The starting design is a 64-residue minibinder of three helices, modelled against the large ribosomal RNA subunit accumulation protein YceD from Hydrogenophilus. All structures and outcomes here are computer predictions, not measurements.

Target: MSEHPDLLAQVFDPVAFVRGDAPWSGKVAAARFARAAEQIGDLAATLDWRVEPERTPEGRAASRLRLEGVLPVVCPHCLAVAPWTVAIERLVVWYRSAAAIPEEELEEENWDARVMDEPITLLELLEEELLLAWPQGAVHDGCALPGPAQVGEPLSPFSVLLQMER

Starting design: MSEEELEEIEEGLEKVFKKNGIPKNLVMILRIKIKAKRKRQKTGKISKKEFERIYEEEKRRFYR

Predicted starting complex, target first:
Amino acid sequence: MSEHPDLLAQVFDPVAFVRGDAPWSGKVAAARFARAAEQIGDLAATLDWRVEPERTPEGRAASRLRLEGVLPVVCPHCLAVAPWTVAIERLVVWYRSAAAIPEEELEEENWDARVMDEPITLLELLEEELLLAWPQGAVHDGCALPGPAQVGEPLSPFSVLLQMER
Amino acid sequence: MSEEELEEIEEGLEKVFKKNGIPKNLVMILRIKIKAKRKRQKTGKISKKEFERIYEEEKRRFYR
Repeated sequence: MSEHPDLLAQVFDPVAFVRGDAPWSGKVAAARFARAAEQIGDLAATLDWRVEPERTPEGRAASRLRLEGVLPVVCPHCLAVAPWTVAIERLVVWYRSAAAIPEEELEEENWDARVMDEPITLLELLEEELLLAWPQGAVHDGCALPGPAQVGEPLSPFSVLLQMER
Repeated sequence: MSEEELEEIEEGLEKVFKKNGIPKNLVMILRIKIKAKRKRQKTGKISKKEFERIYEEEKRRFYR
């Protein structure tokens, strides 16, 4: 029988998940990411999610999150709706308290430390990662498609950023 | 990127979006992203509660 899409809605227990030693995966409708859904117009898209159990060399529970697929979004460069290829992978290492996190690990950018002091679902974790990965520039090849520039050509909303970033 | 540079970028985006009539929701989601990333960089993590606080603050700014 189906073990169900509600895996994303359950409070996630990373210690039990690692002990079970089996990845979970499935599909998720973009509409289920309530905070992201309010910010895009087309909710028919689905993404593939996966979470894999890992342990650090010190034996700590870790979870490797993946979210992949294509999401129609307003392209920040050309302002047209365009397919954004979502390819998120994040390693989360779980700690019982903030004091337990070594200072050198707080500066690591290839993985995240999270404290097990508040209940959270996989849906909430994946939503946070989706929002944190949201595109700031062109999401597709050929974004500035051929066409003569004319007086009054629409500017990208991020053209100011490109000039400031040098 | 310094916090001051990020604030300048945010202000520039708001001006461009108002001028061009671009959806407020894009500005909102990018501001949430930038603020949450800044918090994570500064502390090495972001809690669920802190992410929710950022989201609600930006939502109120755009969708009273």

The binder's first helix lays Ile9, Leu13, Val16 and Phe17 against a hydrophobic patch formed by the target's Pro157, Phe158 and Leu161. Its second helix runs past the target's Leu131, Leu132 and Trp134, and its third meets a more charged surface including the target's Arg35, Glu38 and Glu124. Each variant is compared with its parent, the best design up to that point.

The first variant changes Lys48 to Gly, and the modelled interface deteriorates. Near the start of the third helix, the lysine lies along the target's Glu118 and Ile120, hydrogen-bonds to the backbone of Pro119 and forms a salt bridge with Glu124. Glycine keeps none of this, making just a backbone hydrogen bond to the target's Asp117. The binder's Lys49 and Arg53 pick up salt bridges to this acidic region, but apparently not enough to compensate.

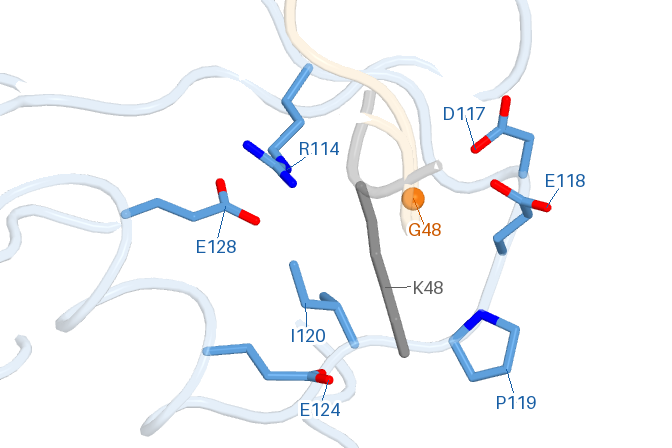
Lys48 to Gly near the target's Glu118, Pro119, Ile120 and Glu124, with the old side chain gray, the new one orange and target residues blue. Each close-up shows one of several predicted models, with close polar atoms joined by dashes; some don't hold up in repeat predictions, and the text doesn't count them.

Arg40 to Gln, in the second helix, is predicted to weaken binding greatly. The arginine forms salt bridges with the target's Asp112 and Glu129, despite the like charge of the target's Arg90 nearby. The variant has no reliable placement, so its contacts cannot be read, but a shorter, neutral side chain could not replace that charge pairing.

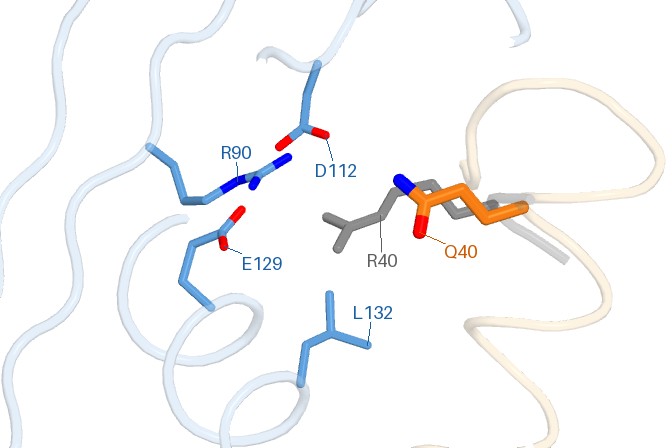
Arg40 to Gln beside the target's Arg90, Asp112 and Glu129.

With Asn20 to Tyr and Lys48 to Gln together, the modelled interface deteriorates severely. The binder's Asn20, at the end of the first helix, has no steady target contact, whereas Lys48 has its salt bridge to lose. The docking becomes uncertain, and this pair alone cannot show which mutation is responsible.

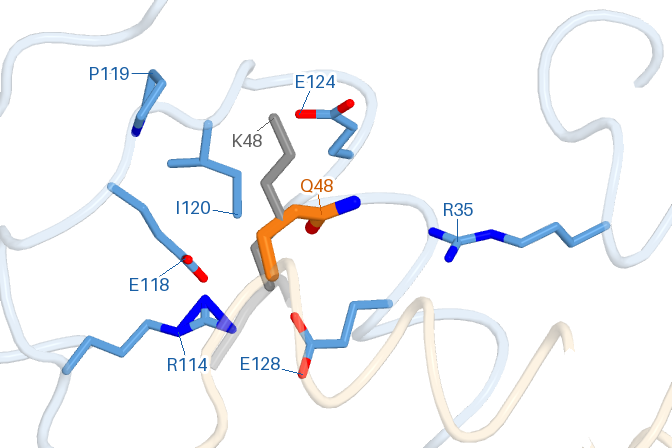
Lys48 to Gln among the target's Glu118, Ile120 and Glu124.

Combining Asn20 to Pro with Ile29 to Asp is expected to hurt badly. In the second helix, Ile29 rests against the target's Gln39, Leu131 and Trp134, a largely nonpolar setting ill suited to a carboxylate. Proline could also distort the end of the first helix. Either might explain why no dependable binding mode emerges.

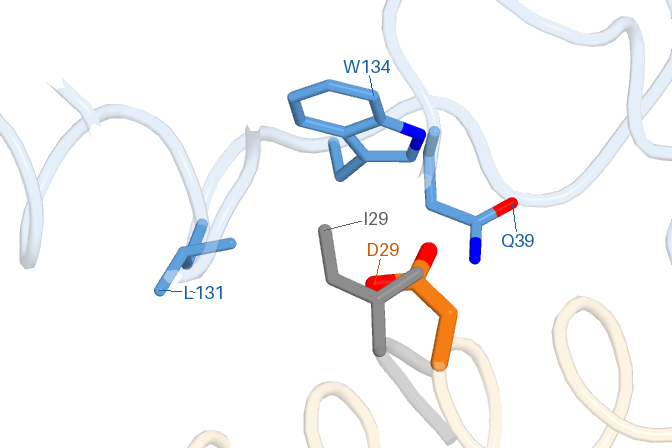
Ile29 to Asp facing the target's Gln39, Leu131 and Trp134.

Leu13 to Met with Ile22 to Trp is predicted to be neutral, and the parent stays. Of the target's Pro157, Phe158 and Leu161, all touched by the leucine, methionine keeps only Leu161. In the loop after the first helix, tryptophan retains the isoleucine's contact with the target's Leu79, adds Pro76 and Phe158, and hydrogen-bonds to the Pro76 backbone. A loss and a gain may cancel, or neither may matter much.

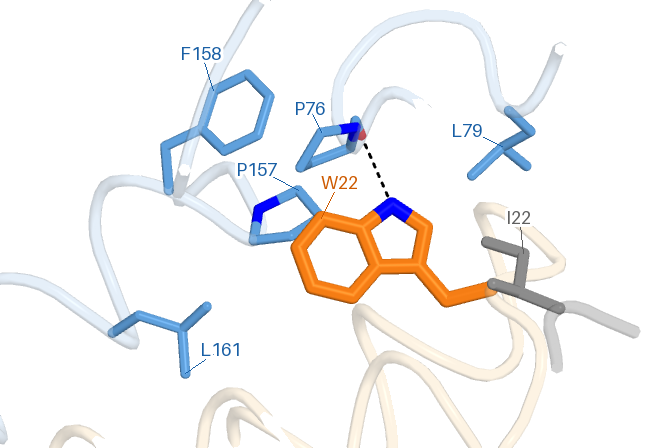
Ile22 to Trp near the target's Pro76, Leu79 and Phe158.

Phe51 to Gln is predicted to destabilize the complex strongly. From the third helix, the ring covers the target's Leu131 and Leu132 and lies against Arg35 and Glu128. Glutamine is smaller and polar, and with it the binder finds no clear position, suggesting that the ring is a hydrophobic anchor.

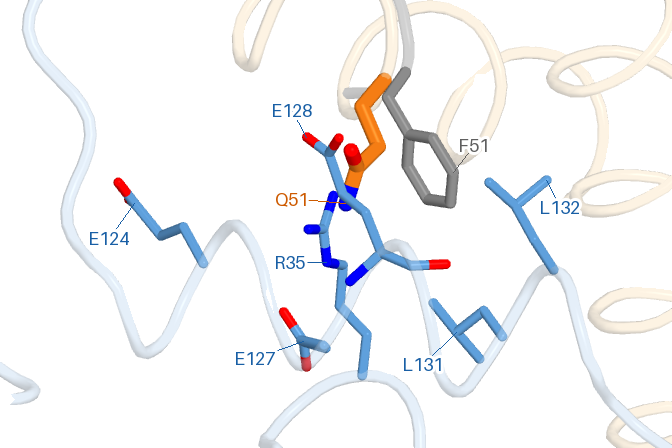
Phe51 to Gln, laid onto the earlier design's pose, with the target's Arg35, Glu128, Leu131 and Leu132.

Phe17 to Leu leaves the modelled interface about as good as before, and is not kept. The phenylalanine sits against the target's Phe158, while leucine only grazes Pro157, and the binder's Leu13 also slips off Phe158. This aromatic pairing seems more dispensable than the contacts of Phe51.

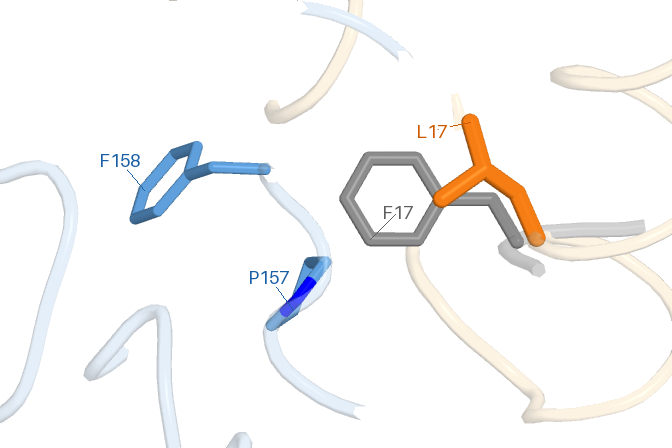
Phe17 to Leu beside the target's Pro157 and Phe158.

Changing Leu26 to Glu is predicted to be highly deleterious. At the start of the second helix, the leucine only brushes the target's Val74, Pro76 and Trp134, yet the variant cannot be docked with confidence. The likely cost is putting a negative charge in nonpolar surroundings, more than losing such light contacts.

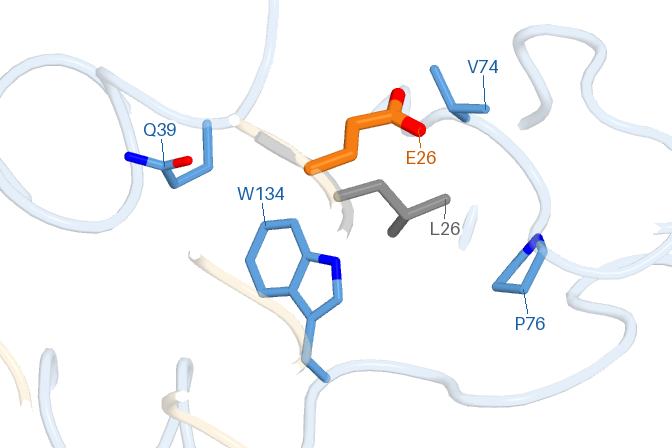
Leu26 to Glu, laid onto the earlier design's pose, with the target's Val74, Pro76 and Trp134.

Ile9 to Val together with Lys59 to Leu is expected to hurt a great deal. The mutations shorten a first-helix side chain that meets the target's Leu161 and remove the third helix's salt bridge to the target's Glu38. The charge loss is the bigger chemical change, but with no trustworthy structure and no single mutants, the blame cannot be divided.

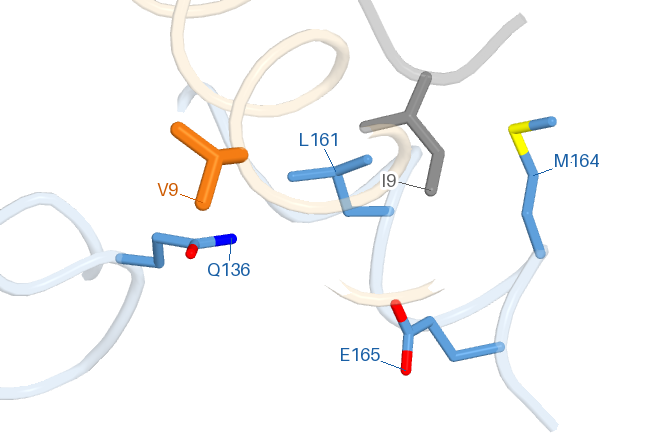
Ile9 to Val, laid onto the earlier design's pose, near the target's Leu161 and Met164.

Lys48 to Gln, now alone, is predicted to weaken binding sharply. The binder again has no settled position, so this mutation is enough to account for the earlier result with Tyr20. Neither glutamine nor glycine can form a salt bridge with the target's Glu124, which argues for a positive charge here. The contacts do not explain why glutamine fares worse than glycine.

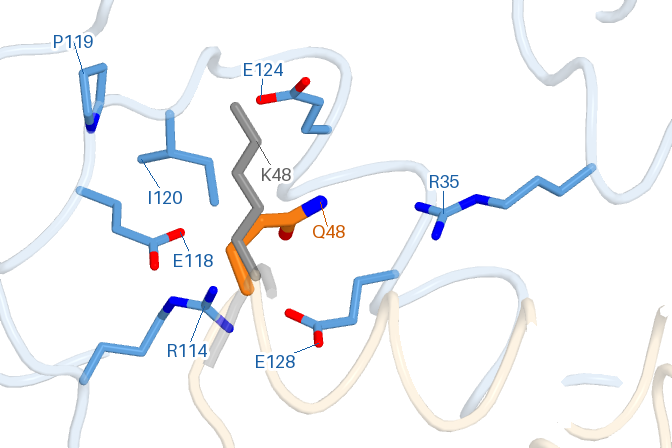
Lys48 to Gln with the target's Glu118, Pro119, Ile120 and Glu124.

Glu52 to Asp is predicted to stabilize the complex, and this variant becomes the parent. The shorter third-helix side chain keeps the salt bridge to the target's Arg35, although it sits near the like charge of Glu128. Elsewhere, the binder's Ile22 reaches the target's Phe158 and its Ile29 reaches Ala36, while Leu13, Lys33 and Lys48 each give up some contact. The binder may settle a little differently, but no single contact explains the gain.

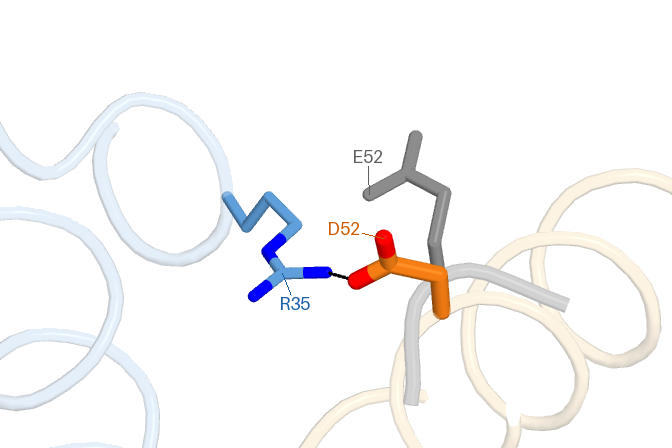
Glu52 to Asp opposite the target's Arg35.

On this parent, Leu26 to Tyr makes the modelled interface deteriorate markedly. The leucine here touches the target's Gln39 and Pro76. Tyrosine spreads over the target's Val74, Pro76, Trp134 and Phe158, and hydrogen-bonds to Gln39 and the Pro135 backbone. The binder's Asn25 and Ile29 come away from the target's Glu38 and Ala36, hinting that the ring displaces its neighbors, but the contacts hardly account for so large a setback.

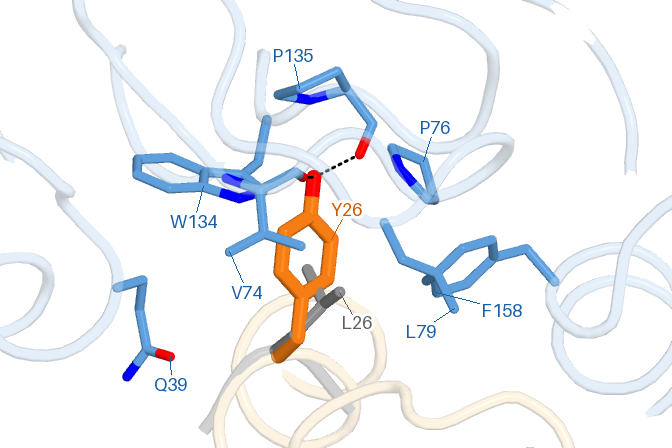
Leu26 to Tyr among the target's Gln39, Pro76, Trp134, Pro135 and Phe158.

Asn20 to Arg with Ile22 to Lys is expected to help, and both mutations are carried forward. Arginine reaches the target's Pro154, where asparagine had no steady partner. Lysine lies against the target's Leu79 instead of Phe158, and the binder's Asn25 gains a hydrogen bond to the target's Glu38. Long side chains like these can pack with their stems while their charges stay in water, which may suit the rim of the site. Neither can be credited separately.

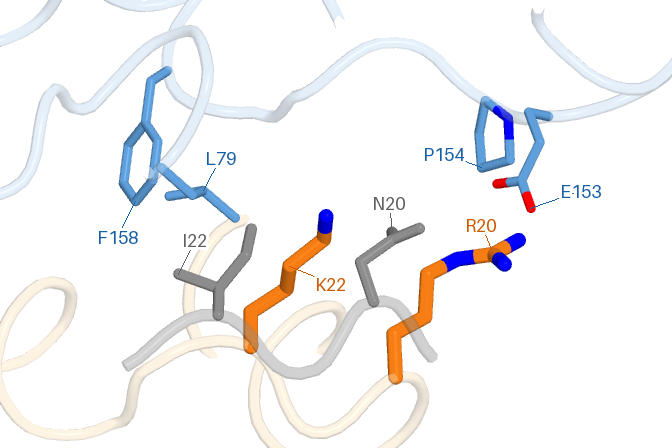
Asn20 to Arg and Ile22 to Lys near the target's Leu79, Pro154 and Phe158.

The pair Leu13 to Ile and Phe51 to His is predicted to destabilize the complex severely. In the parent, Leu13 meets the target's Phe158 and Leu161, and Phe51 still covers Leu131 and Leu132; the variant has no well-defined docking. Histidine is aromatic but smaller and more polar, so the result fits that of glutamine at position 51, although the branched isoleucine may contribute.

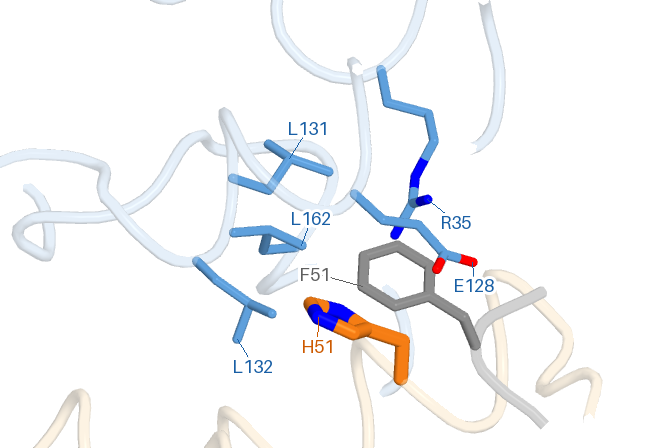
Phe51 to His facing the target's Arg35, Glu128, Leu131 and Leu132.

Leu26 to Tyr returns, now alongside Arg20 and Lys22, and the modelled interface improves, making this the new parent. Leucine was touching the target's Gln39, Pro76 and Phe158. Tyrosine fits against Pro76 and Trp134 and hydrogen-bonds to the backbone of Pro135 and Gln136. The binder's Pro23 now engages the target's Gln39 and Pro76, and its Ile9 reaches Val160. Only positions 20 and 22 distinguish this from the earlier tyrosine variant, so those changes presumably let the loop and ring settle together.

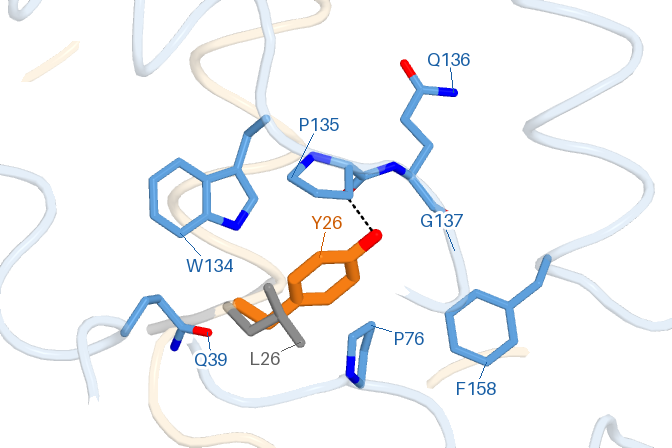
Leu26 to Tyr with the target's Pro76, Trp134, Pro135 and Gln136.

Tyr26 to Asp with Ile29 to Phe is predicted to be strongly deleterious. Aspartate replaces the ring and its hydrogen bonds with a short, charged group, while phenylalanine adds bulk where isoleucine fits against the target's Leu131 and Trp134. The binder's placement becomes unreliable, and either mutation could be the cause.

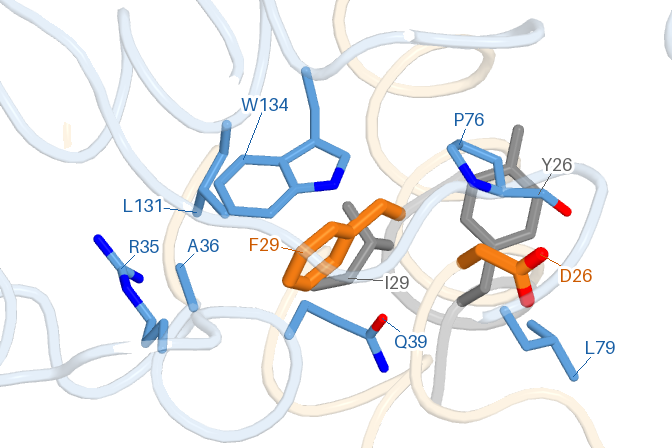
Tyr26 to Asp and Ile29 to Phe near the target's Pro76, Leu131 and Trp134.

Tyr26 to Glu, again with Ile29 to Phe, is also predicted to weaken binding drastically. The longer acid does not restore a credible complex. This agrees with the earlier glutamate at position 26, beside the target's Pro76 and Trp134, and leaves the effect of phenylalanine itself unresolved.

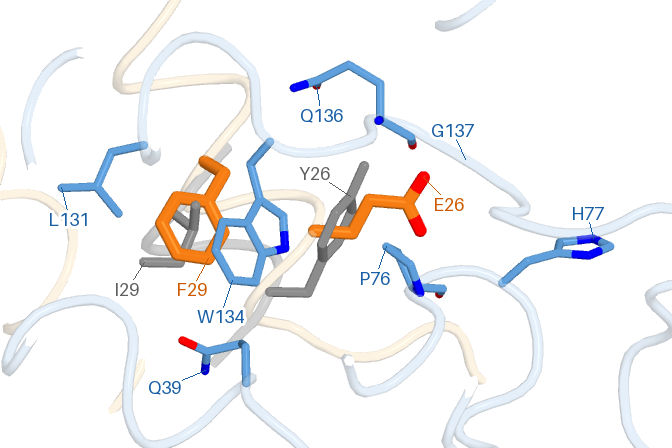
Tyr26 to Glu and Ile29 to Phe near the target's Pro76, Leu131, Trp134 and Gln136.

The best design therefore carries Asn20 to Arg, Ile22 to Lys, Leu26 to Tyr and Glu52 to Asp. Its interface is confidently modelled, and it is predicted to bind far better than the start. Here the binder's Arg20 hydrogen-bonds to the backbone of the target's His77 and rests on Pro146.

Final design: MSEEELEEIEEGLEKVFKKRGKPKNYVMILRIKIKAKRKRQKTGKISKKEFDRIYEEEKRRFYR

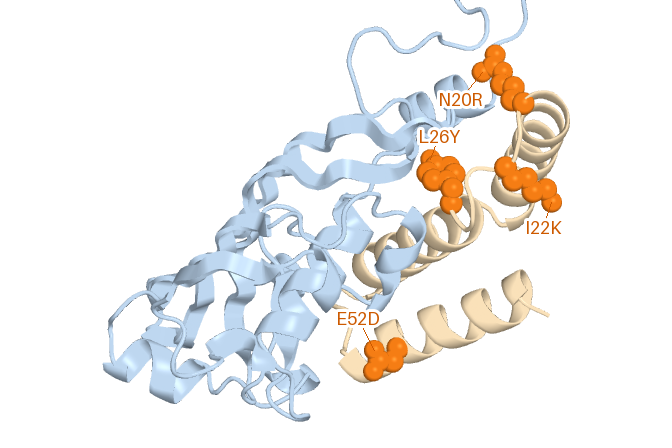
The whole final complex, with the target pale blue, the binder pale orange and side chains that differ from the start as orange spheres.

For this target, the predictions favor a hydrophobic center flanked by matched charges. The binder does best with a large nonpolar ring at position 51 over the target's Leu131 and Leu132, and with positive side chains at 40 and 48 facing the target's Asp112 and Glu124. At 52, aspartate is preferred to glutamate opposite the target's Arg35. At 26, tyrosine is favored against the target's Pro76 and Trp134, but only in the background with Arg20 and Lys22. Isoleucine remains the safe choice at 29, though it was never changed alone, and the first helix's nonpolar face tolerates leucine at 17. The predictions argue against acids at 26, polar replacements at 51, and removing the charge at 40 or 48.